# Tuning a minibinder against a DUF2591 protein

A tryptophan, flanked by a histidine and a tyrosine, marks this site on a DUF2591 domain-containing protein from Paraburkholderia. A 64-residue minibinder covers it with two helices and pairs its final strand with a strand of the target.

Target sequence: MNVVELTGADLDYWVARAEGYDAEVIAMHGWRYCRIDVPYHGYQVYEPTQNEMLAARIMQKHFYTVGPAPLEDQNEHGGALRVWMAEAQMNPGFHGLCKADSPWVAICRLRVAEAFWGR

Starting binder: NKLGLPDPEADVVIAISDRRARELLAEVEDPSTSPGRRSAAKQEIIDLYTIMLALGDPDPEVVL

Co-folded model of the target and the binder:
């Protein structure tokens, strides 16, 4: 699994797995989405890569830091401020960071890297 | 099928569900759709795909 390239529903799925959910990716009509099976509530869409509330809950639960990436990373995009960075500073067994064009995707990549590193 | 419908009825429900899911997906992809409406439409699609899978429609595919 190459975490730095995960996006969309595939990334949502691995975040769901990291968080202990029973998850699937379904594809139809050119649309791929992740759903989780929530007891007593049925299947629910799970999109922490696009849902800031879900992403923020993950960040808070795991004590990640999130913010703009350093200026040199922004310069690769013509000076536009587009790159975000998430970092797991409070895990003594894992010192990782992840970057993305979205803070939510950066958080999600970091969660998957932390949960499954060494796999 | 898991819902116990006879095949002709299941085929009708699948066709109706597929048509509705396509309409909803167009709404999800429309940039003007409000975030709240977009989220609700996604959940409606999931419910329709769940029905289609339960009726044995091979088109929705579990890929992970």
């Amino acid at each position: 699994m190459n975490v730095v390239e995960l996006t969309g529903a595939d990334l949502d799925y691995w975040v769901a797995r990291a968080e202990g959910y029973d998850a699937e990716v379904i594809a139809m009509h050119g649309w791929r989405y992740c759903r989780i099976d929530v007891p007593y509530h049925g299947y629910q869409v799970y999109e922490p890569t696009q849902n800031e509330m879900l992403a923020a809950r993950i960040m808070q639960k795991h004590f990640y830091t999130v913010g703009p990436a350093p200026l040199e990373d922004q310069n690769e995009h013509g000076g536009a401020l587009r790159v975000w960075m998430a970092e797991a500073q409070m895990n003594p067994g894992f010192h990782g960071l992840c970057k993305a064009d979205s803070p939510w995707v950066a958080i999600c990549r970091l969660r998957v890297a932390e949960a499954f590193w060494g796999r | 099928n898991k819902l116990g419908l006879p095949d002709p009825e299941a085929d009708v429900v699948i066709a109706i569900s597929d048509r509705r899911a396509r309409e909803l997906l167009a709404e999800v992809e429309d940039p003007s759709t409000s975030p709240g409406r977009r989220s609700a439409a996604k959940q409606e699609i999931i419910d329709l795909y769940t029905i289609m899978l339960a009726l044995g429609d091979p088109d929705p595919e579990v890929v992970l």

All structures and effects on binding here are computed predictions, not measurements. Each candidate changes the binder and is compared with the parent sequence, the best design up to that point.

## 1. D59E

The binder's loop residue D59 rests against the target's M28. With D59E, predicted binding suffers badly. The model cannot place this variant reliably, so its contacts are unknown. The charge is unchanged, which suggests that the loop is sensitive to side-chain length.

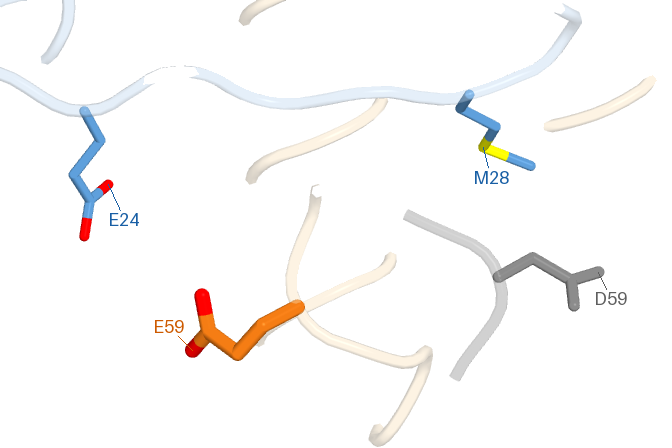
D59E overlaid on the parent's pose near target E24 and M28, with the old side chain gray, the new one orange and target residues blue. The close-ups each come from a single predicted structure, whose polar contacts are dashed; the text goes by what most predictions agree on, which may be fewer bonds.

## 2. T50N

T50, in the binder's second helix, hydrogen-bonds to the target's R35 and touches its Y43. Versus the parent sequence, T50N is predicted to be a much weaker binder, and its position is uncertain. Asparagine can also hydrogen-bond, but may lack the shape that suits threonine to this spot.

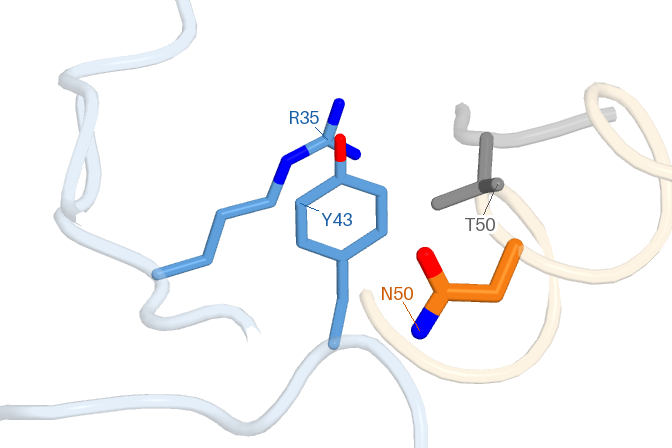
T50N with target R35 and Y43.

## 3. L25V + L53F + E61R

In the binder, L25 lies against target H29 and W31, L53 grazes target R35, and E61 pairs backbones with target A27. Together these changes sharply reduce predicted affinity. No dependable complex emerges to show whether the shorter valine, bulkier phenylalanine or reversed charge is responsible.

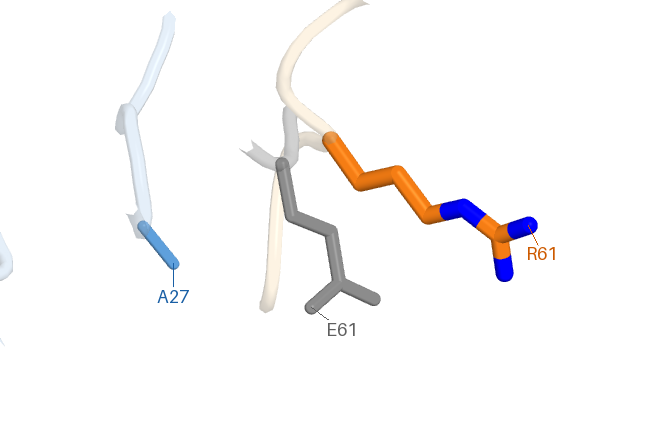
E61R with target A27.

## 4. L25M + D57I + P60R

Besides binder L25, which meets target H29 and W31, these changes affect two loop residues: D57 brushes target M28 and P60 leans on it. Modelled binding suffers heavily, and the binder finds no settled position. Losing proline's rigidity may loosen the loop, though the changes cannot be separated.

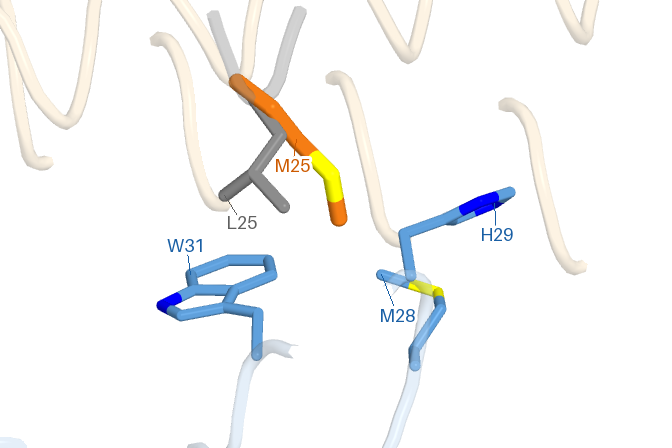
L25M with target M28, H29 and W31.

## 5. D18E + K42R + P60K

Binder D18 hydrogen-bonds to target H29, and P60 touches target M28. Binder K42 lies along the target's W31, forms a salt bridge with its E47 and hydrogen-bonds to its Q50. This variant is predicted to bind far more weakly than the parent sequence. Its contacts are unresolved, but keeping the charges at 18 and 42 does not protect the combination.

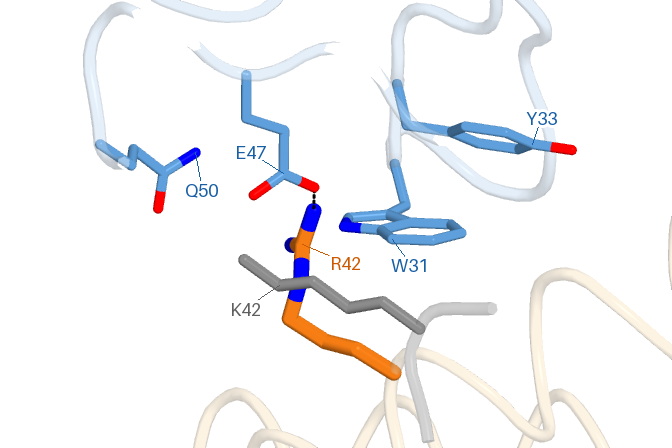
K42R with target W31, Y33, E47 and Q50.

## 6. Q43L + I46Y + E61I

Binder Q43 hydrogen-bonds to the backbone of target Y43 and V45, I46 nestles among target Y33, R35, Y43 and V45, and E61 pairs with target A27. The set is strongly affinity-reducing in the model, with no trustworthy arrangement. Leucine cannot make glutamine's side-chain hydrogen bonds, and tyrosine may crowd position 46.

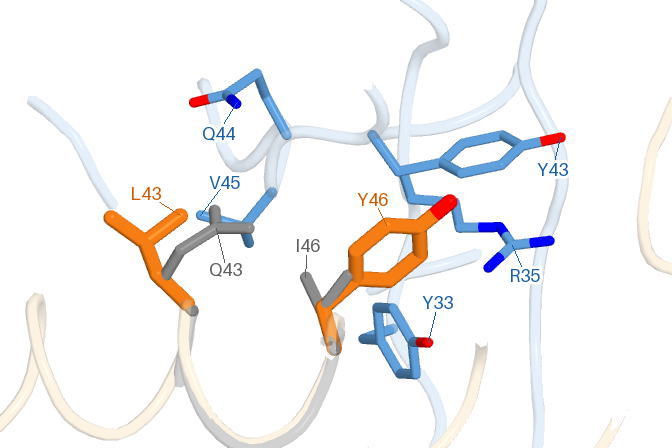
I46Y and Q43L overlaid on the parent's pose near target Y33, R35, Y43, Q44 and V45.

## 7. L53I

L53, in the binder's second helix, only skims target R35. With L53I, predicted binding improves, and this becomes the parent sequence. Isoleucine skims R35 too, while binder D59 loses touch with target M28. The contacts do not explain the gain.

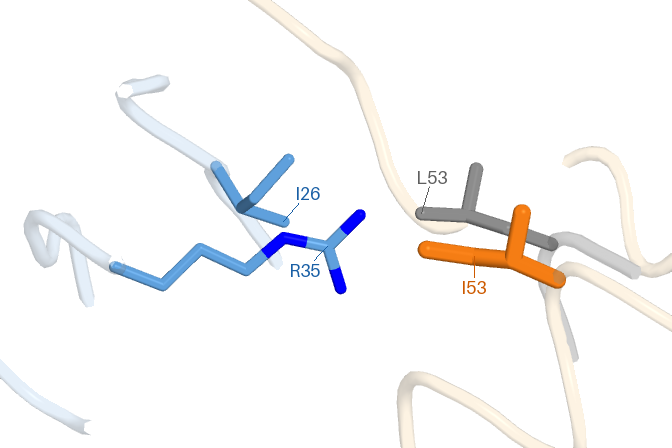
L53I with target I26 and R35.

## 8. R22H + E61K

R22, in the binder's first helix, lies against target H29, while E61 holds the backbone of target A27. Versus the parent sequence, this is probably a much weaker binder, and the model cannot settle its placement. Histidine's shorter reach or the charge reversal could be the cause.

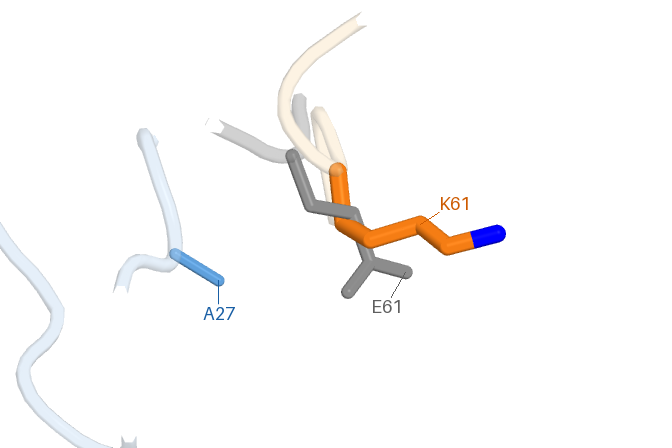
E61K with target A27.

## 9. I51L + E61Q + L64Q

Binder I51 has no consistent partner on the target, and E61 pairs with target A27. The terminal L64 touches the target's D10, Y13 and V25 and pairs backbones with V25. The combination reduces predicted affinity. With no reliable structure, the loss cannot be assigned to any one change.

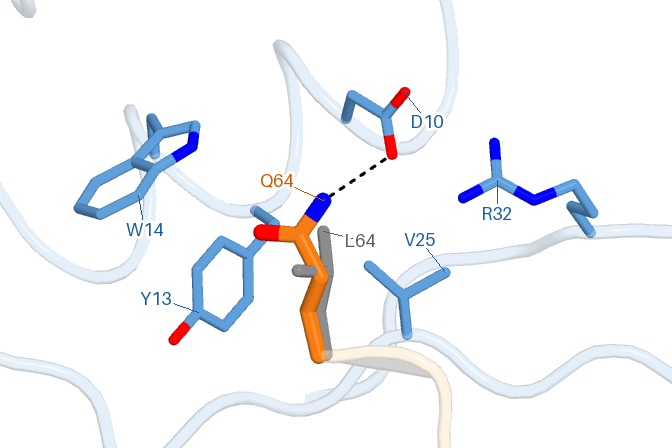
L64Q with target D10, Y13, W14, V25 and R32.

## 10. D18F + E61D

Binder D18 hydrogen-bonds to target H29, and E61 bonds to target A27 through its backbone. Here computed binding suffers greatly, and the complex is poorly defined. Phenylalanine cannot keep aspartate's hydrogen bond, and aspartate generally suits a strand less well than glutamate, so either could contribute.

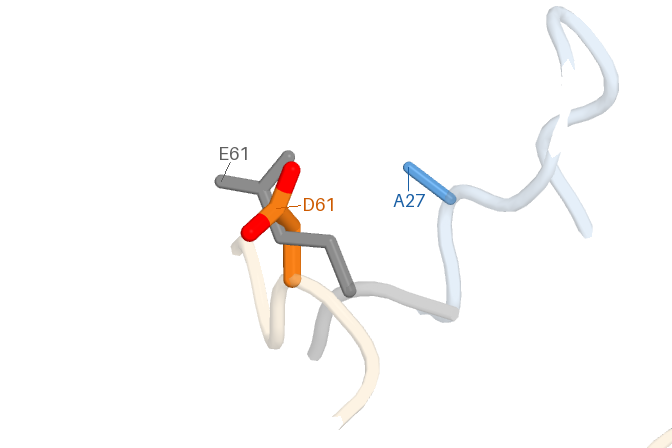
E61D with target A27.

## 11. D18E + L64M

Binder D18 meets target H29, while L64 meets target D10, Y13 and V25. This variant is probably a weaker binder than the parent sequence, and its placement is doubtful. Both changes keep the chemistry but lengthen the side chain. The repeated losses involving position 18 hint that aspartate fits best, though it is never changed alone.

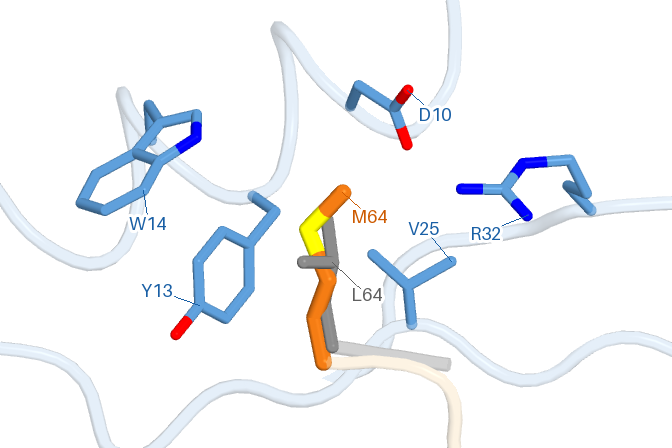
L64M with target D10, Y13, W14, V25 and R32.

## 12. I46S + L64Q

In the current parent sequence, I46 touches target Y33 and V45, and L64 sits against target D10, Y13 and V25. The pair is strongly affinity-enhancing in the model, and both changes are carried forward.

Binder S46 hydrogen-bonds to target Y33 and R35, with a backbone hydrogen bond to R35 as well. Binder Q64 stays against target Y13 and V25. Elsewhere, binder Y49 gains target I26, while T50 loses target Y43. A small hydroxyl plausibly satisfies polar groups that isoleucine could only cover, although this candidate does not isolate it.

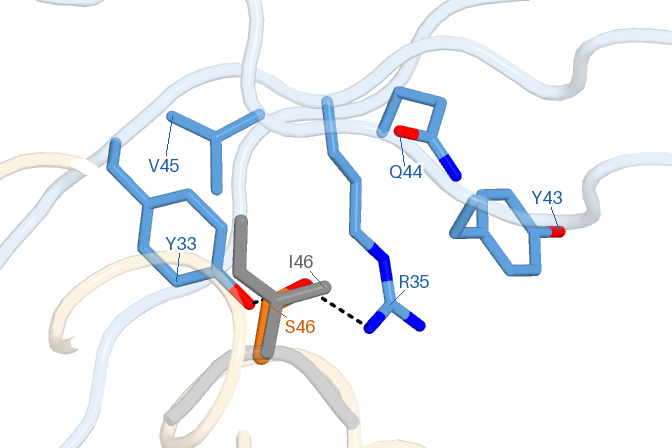
I46S with target Y33, R35, Y43, Q44 and V45.

## 13. L25P + Q43R + Y49H

Binder L25 touches target H29 and W31, and Q43 bonds to the backbone of target Y43 and V45. Binder Y49 spans target I26, M28, H29, W31 and Y33, hydrogen-bonding to H29. With these changes, predicted binding suffers severely.

Binder P25 makes no lasting contact, and R43 only grazes target V45. Binder H49 hydrogen-bonds to target Y33 but gives up H29 and W31. The binder's D18 and S46 also lose hydrogen bonds. Proline may distort the first helix while the smaller ring leaves the site less well covered.

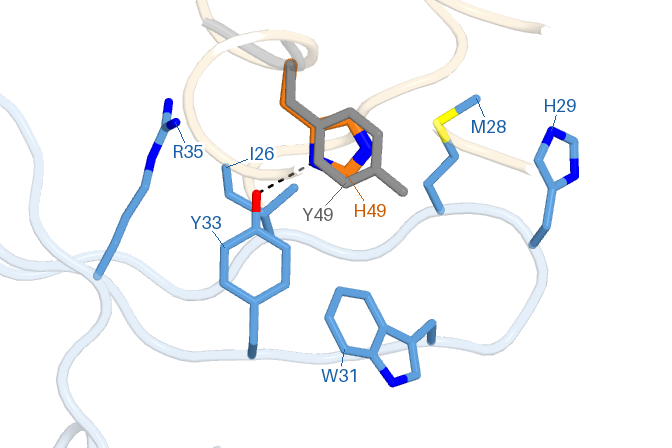
Y49H with target I26, M28, H29, W31, Y33 and R35.

## 14. D7E + P60V + E61Q

Binder D7 has no regular target contact, P60 touches target M28, and E61 pairs with target A27. Versus the parent sequence, this variant is probably the stronger binder, and all three changes are kept.

Binder E7 still has no steady partner, V60 and Q61 preserve the old contacts, and D59 returns to target M28. Valine may suit the entry to the strand, and glutamine removes a negative charge near target E24, but the credit cannot be divided. E61Q also appears in candidate 9, a reminder that a losing combination can contain usable changes.

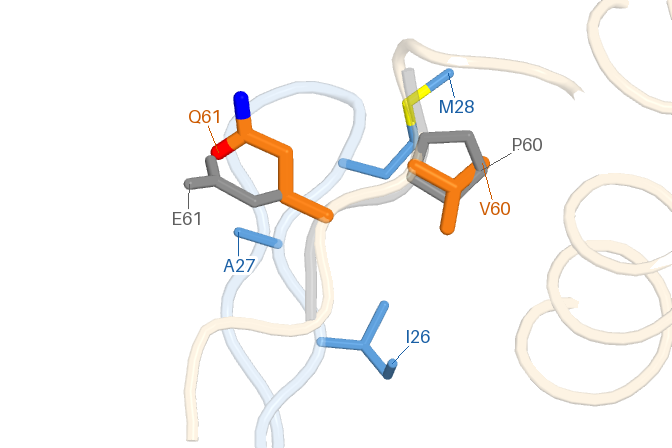
E61Q and P60V with target I26, A27 and M28.

## 15. Q43Y + Y49L

Binder Q43 bonds to the backbone of target Y43 and V45 and touches target Q44. Binder Y49 covers the target's I26, M28, H29, W31 and Y33. The pair lowers predicted affinity by a wide margin.

The new tyrosine hydrogen-bonds to target Q44 and the V45 backbone, but not to the backbone of target Y43. Binder L49 loses target H29 and W31, as histidine did, and the binder's D59 and V60 leave target M28. Tyrosine's reach at 49 may be hard to replace.

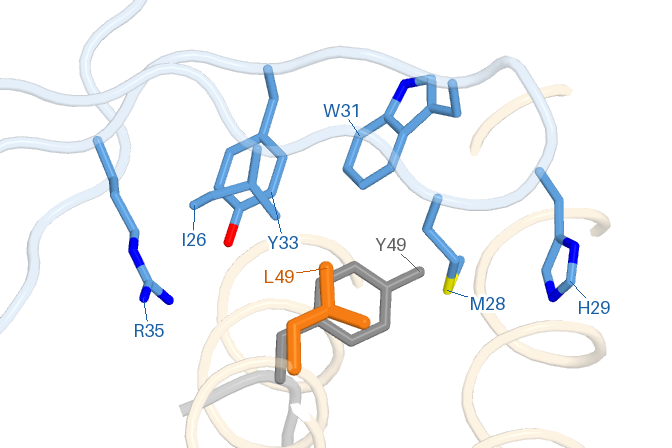
Y49L with target I26, M28, H29, W31, Y33 and R35.

## 16. Q43W + D57V

Binder Q43 grips the backbone of target Y43 and V45, while D57 lightly brushes target M28. Modelled binding suffers markedly with this pair.

Binder W43 lies against target Q44 and V45 without those hydrogen bonds. Binder V57 and I53 now meet target M28, but V60 leaves it, and Q61 loses its pairing with target A27. The added hydrophobic contact apparently cannot repay the lost bonds to the target's backbone.

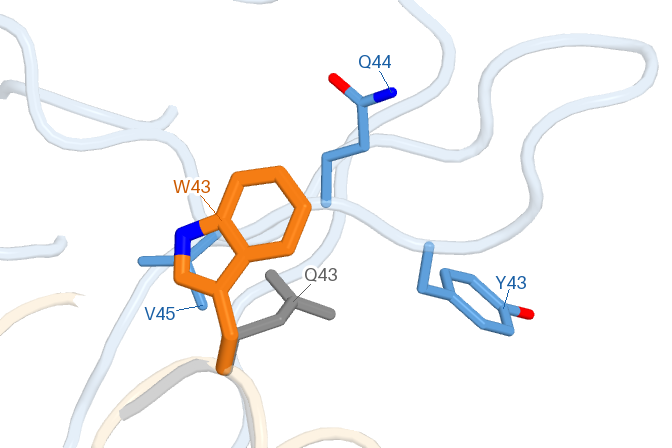
Q43W with target Y43, Q44 and V45.

## 17. K2R + Q64L

Binder K2 has no stable target contact. Q64 touches target Y13 and V25 and, in this parent sequence, pairs backbones with V25. The variant is probably about as good a binder, so the parent sequence stays.

Binder R2 also makes no steady contact, and L64 matches glutamine's contacts. Position 64 seems to accept either, which points to I46S as the likelier source of the gain in candidate 12.

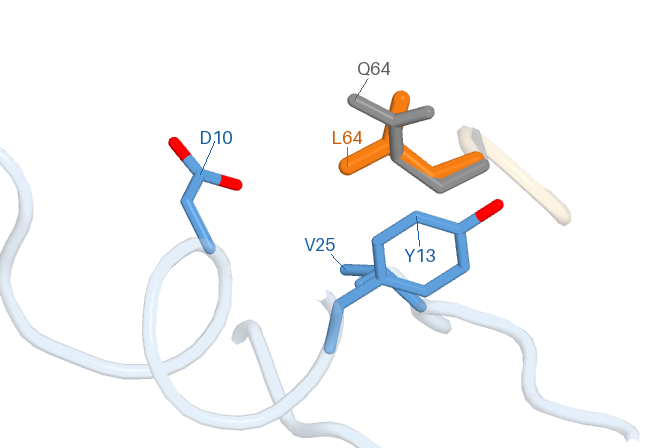
Q64L with target D10, Y13 and V25.

## The resulting design

The best design is candidate 14, carrying D7E + I46S + L53I + P60V + E61Q + L64Q. It is predicted to bind far better than the start, with a confidently modelled interface.

Final binder: NKLGLPEPEADVVIAISDRRARELLAEVEDPSTSPGRRSAAKQEISDLYTIMIALGDPDVQVVQ

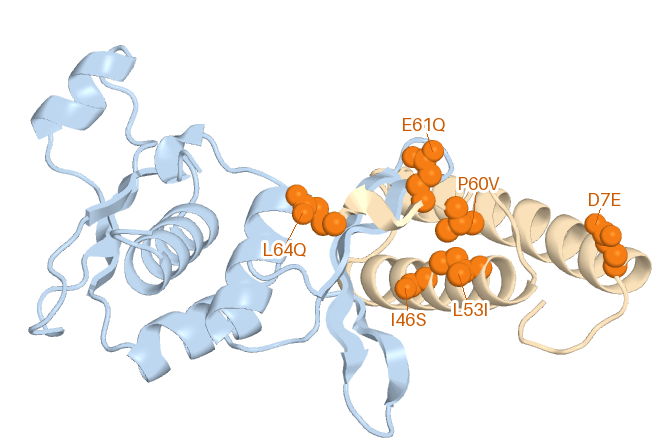
The final complex, with the target pale blue, the binder pale orange and side chains that differ from the start as orange spheres.

## What this target wants

The predictions favor covering target H29 and W31 with the binder's Y49 and L25, supported by D18 and R22 at H29 and by I45 and K42 at W31. Binder K42 also supplies a salt bridge to target E47. Near target Y33 and R35, they favor small hydroxyl side chains, S46 and T50, with isoleucine at nearby 53. Glutamine at binder position 43 provides hydrogen bonds to the target's backbone.

Binder residues 61 to 64 should keep their strand pairing with target V25 and A27, with D59 and V60 beside target M28. Neutral glutamine works at 61, and either glutamine or leucine at 64.

The clearest changes to avoid are D59E and T50N, each costly alone in the model. The predictions also disfavor replacing D18, L25, Q43 or Y49, or putting a positive charge at 60 or 61, though that evidence comes only from combined changes.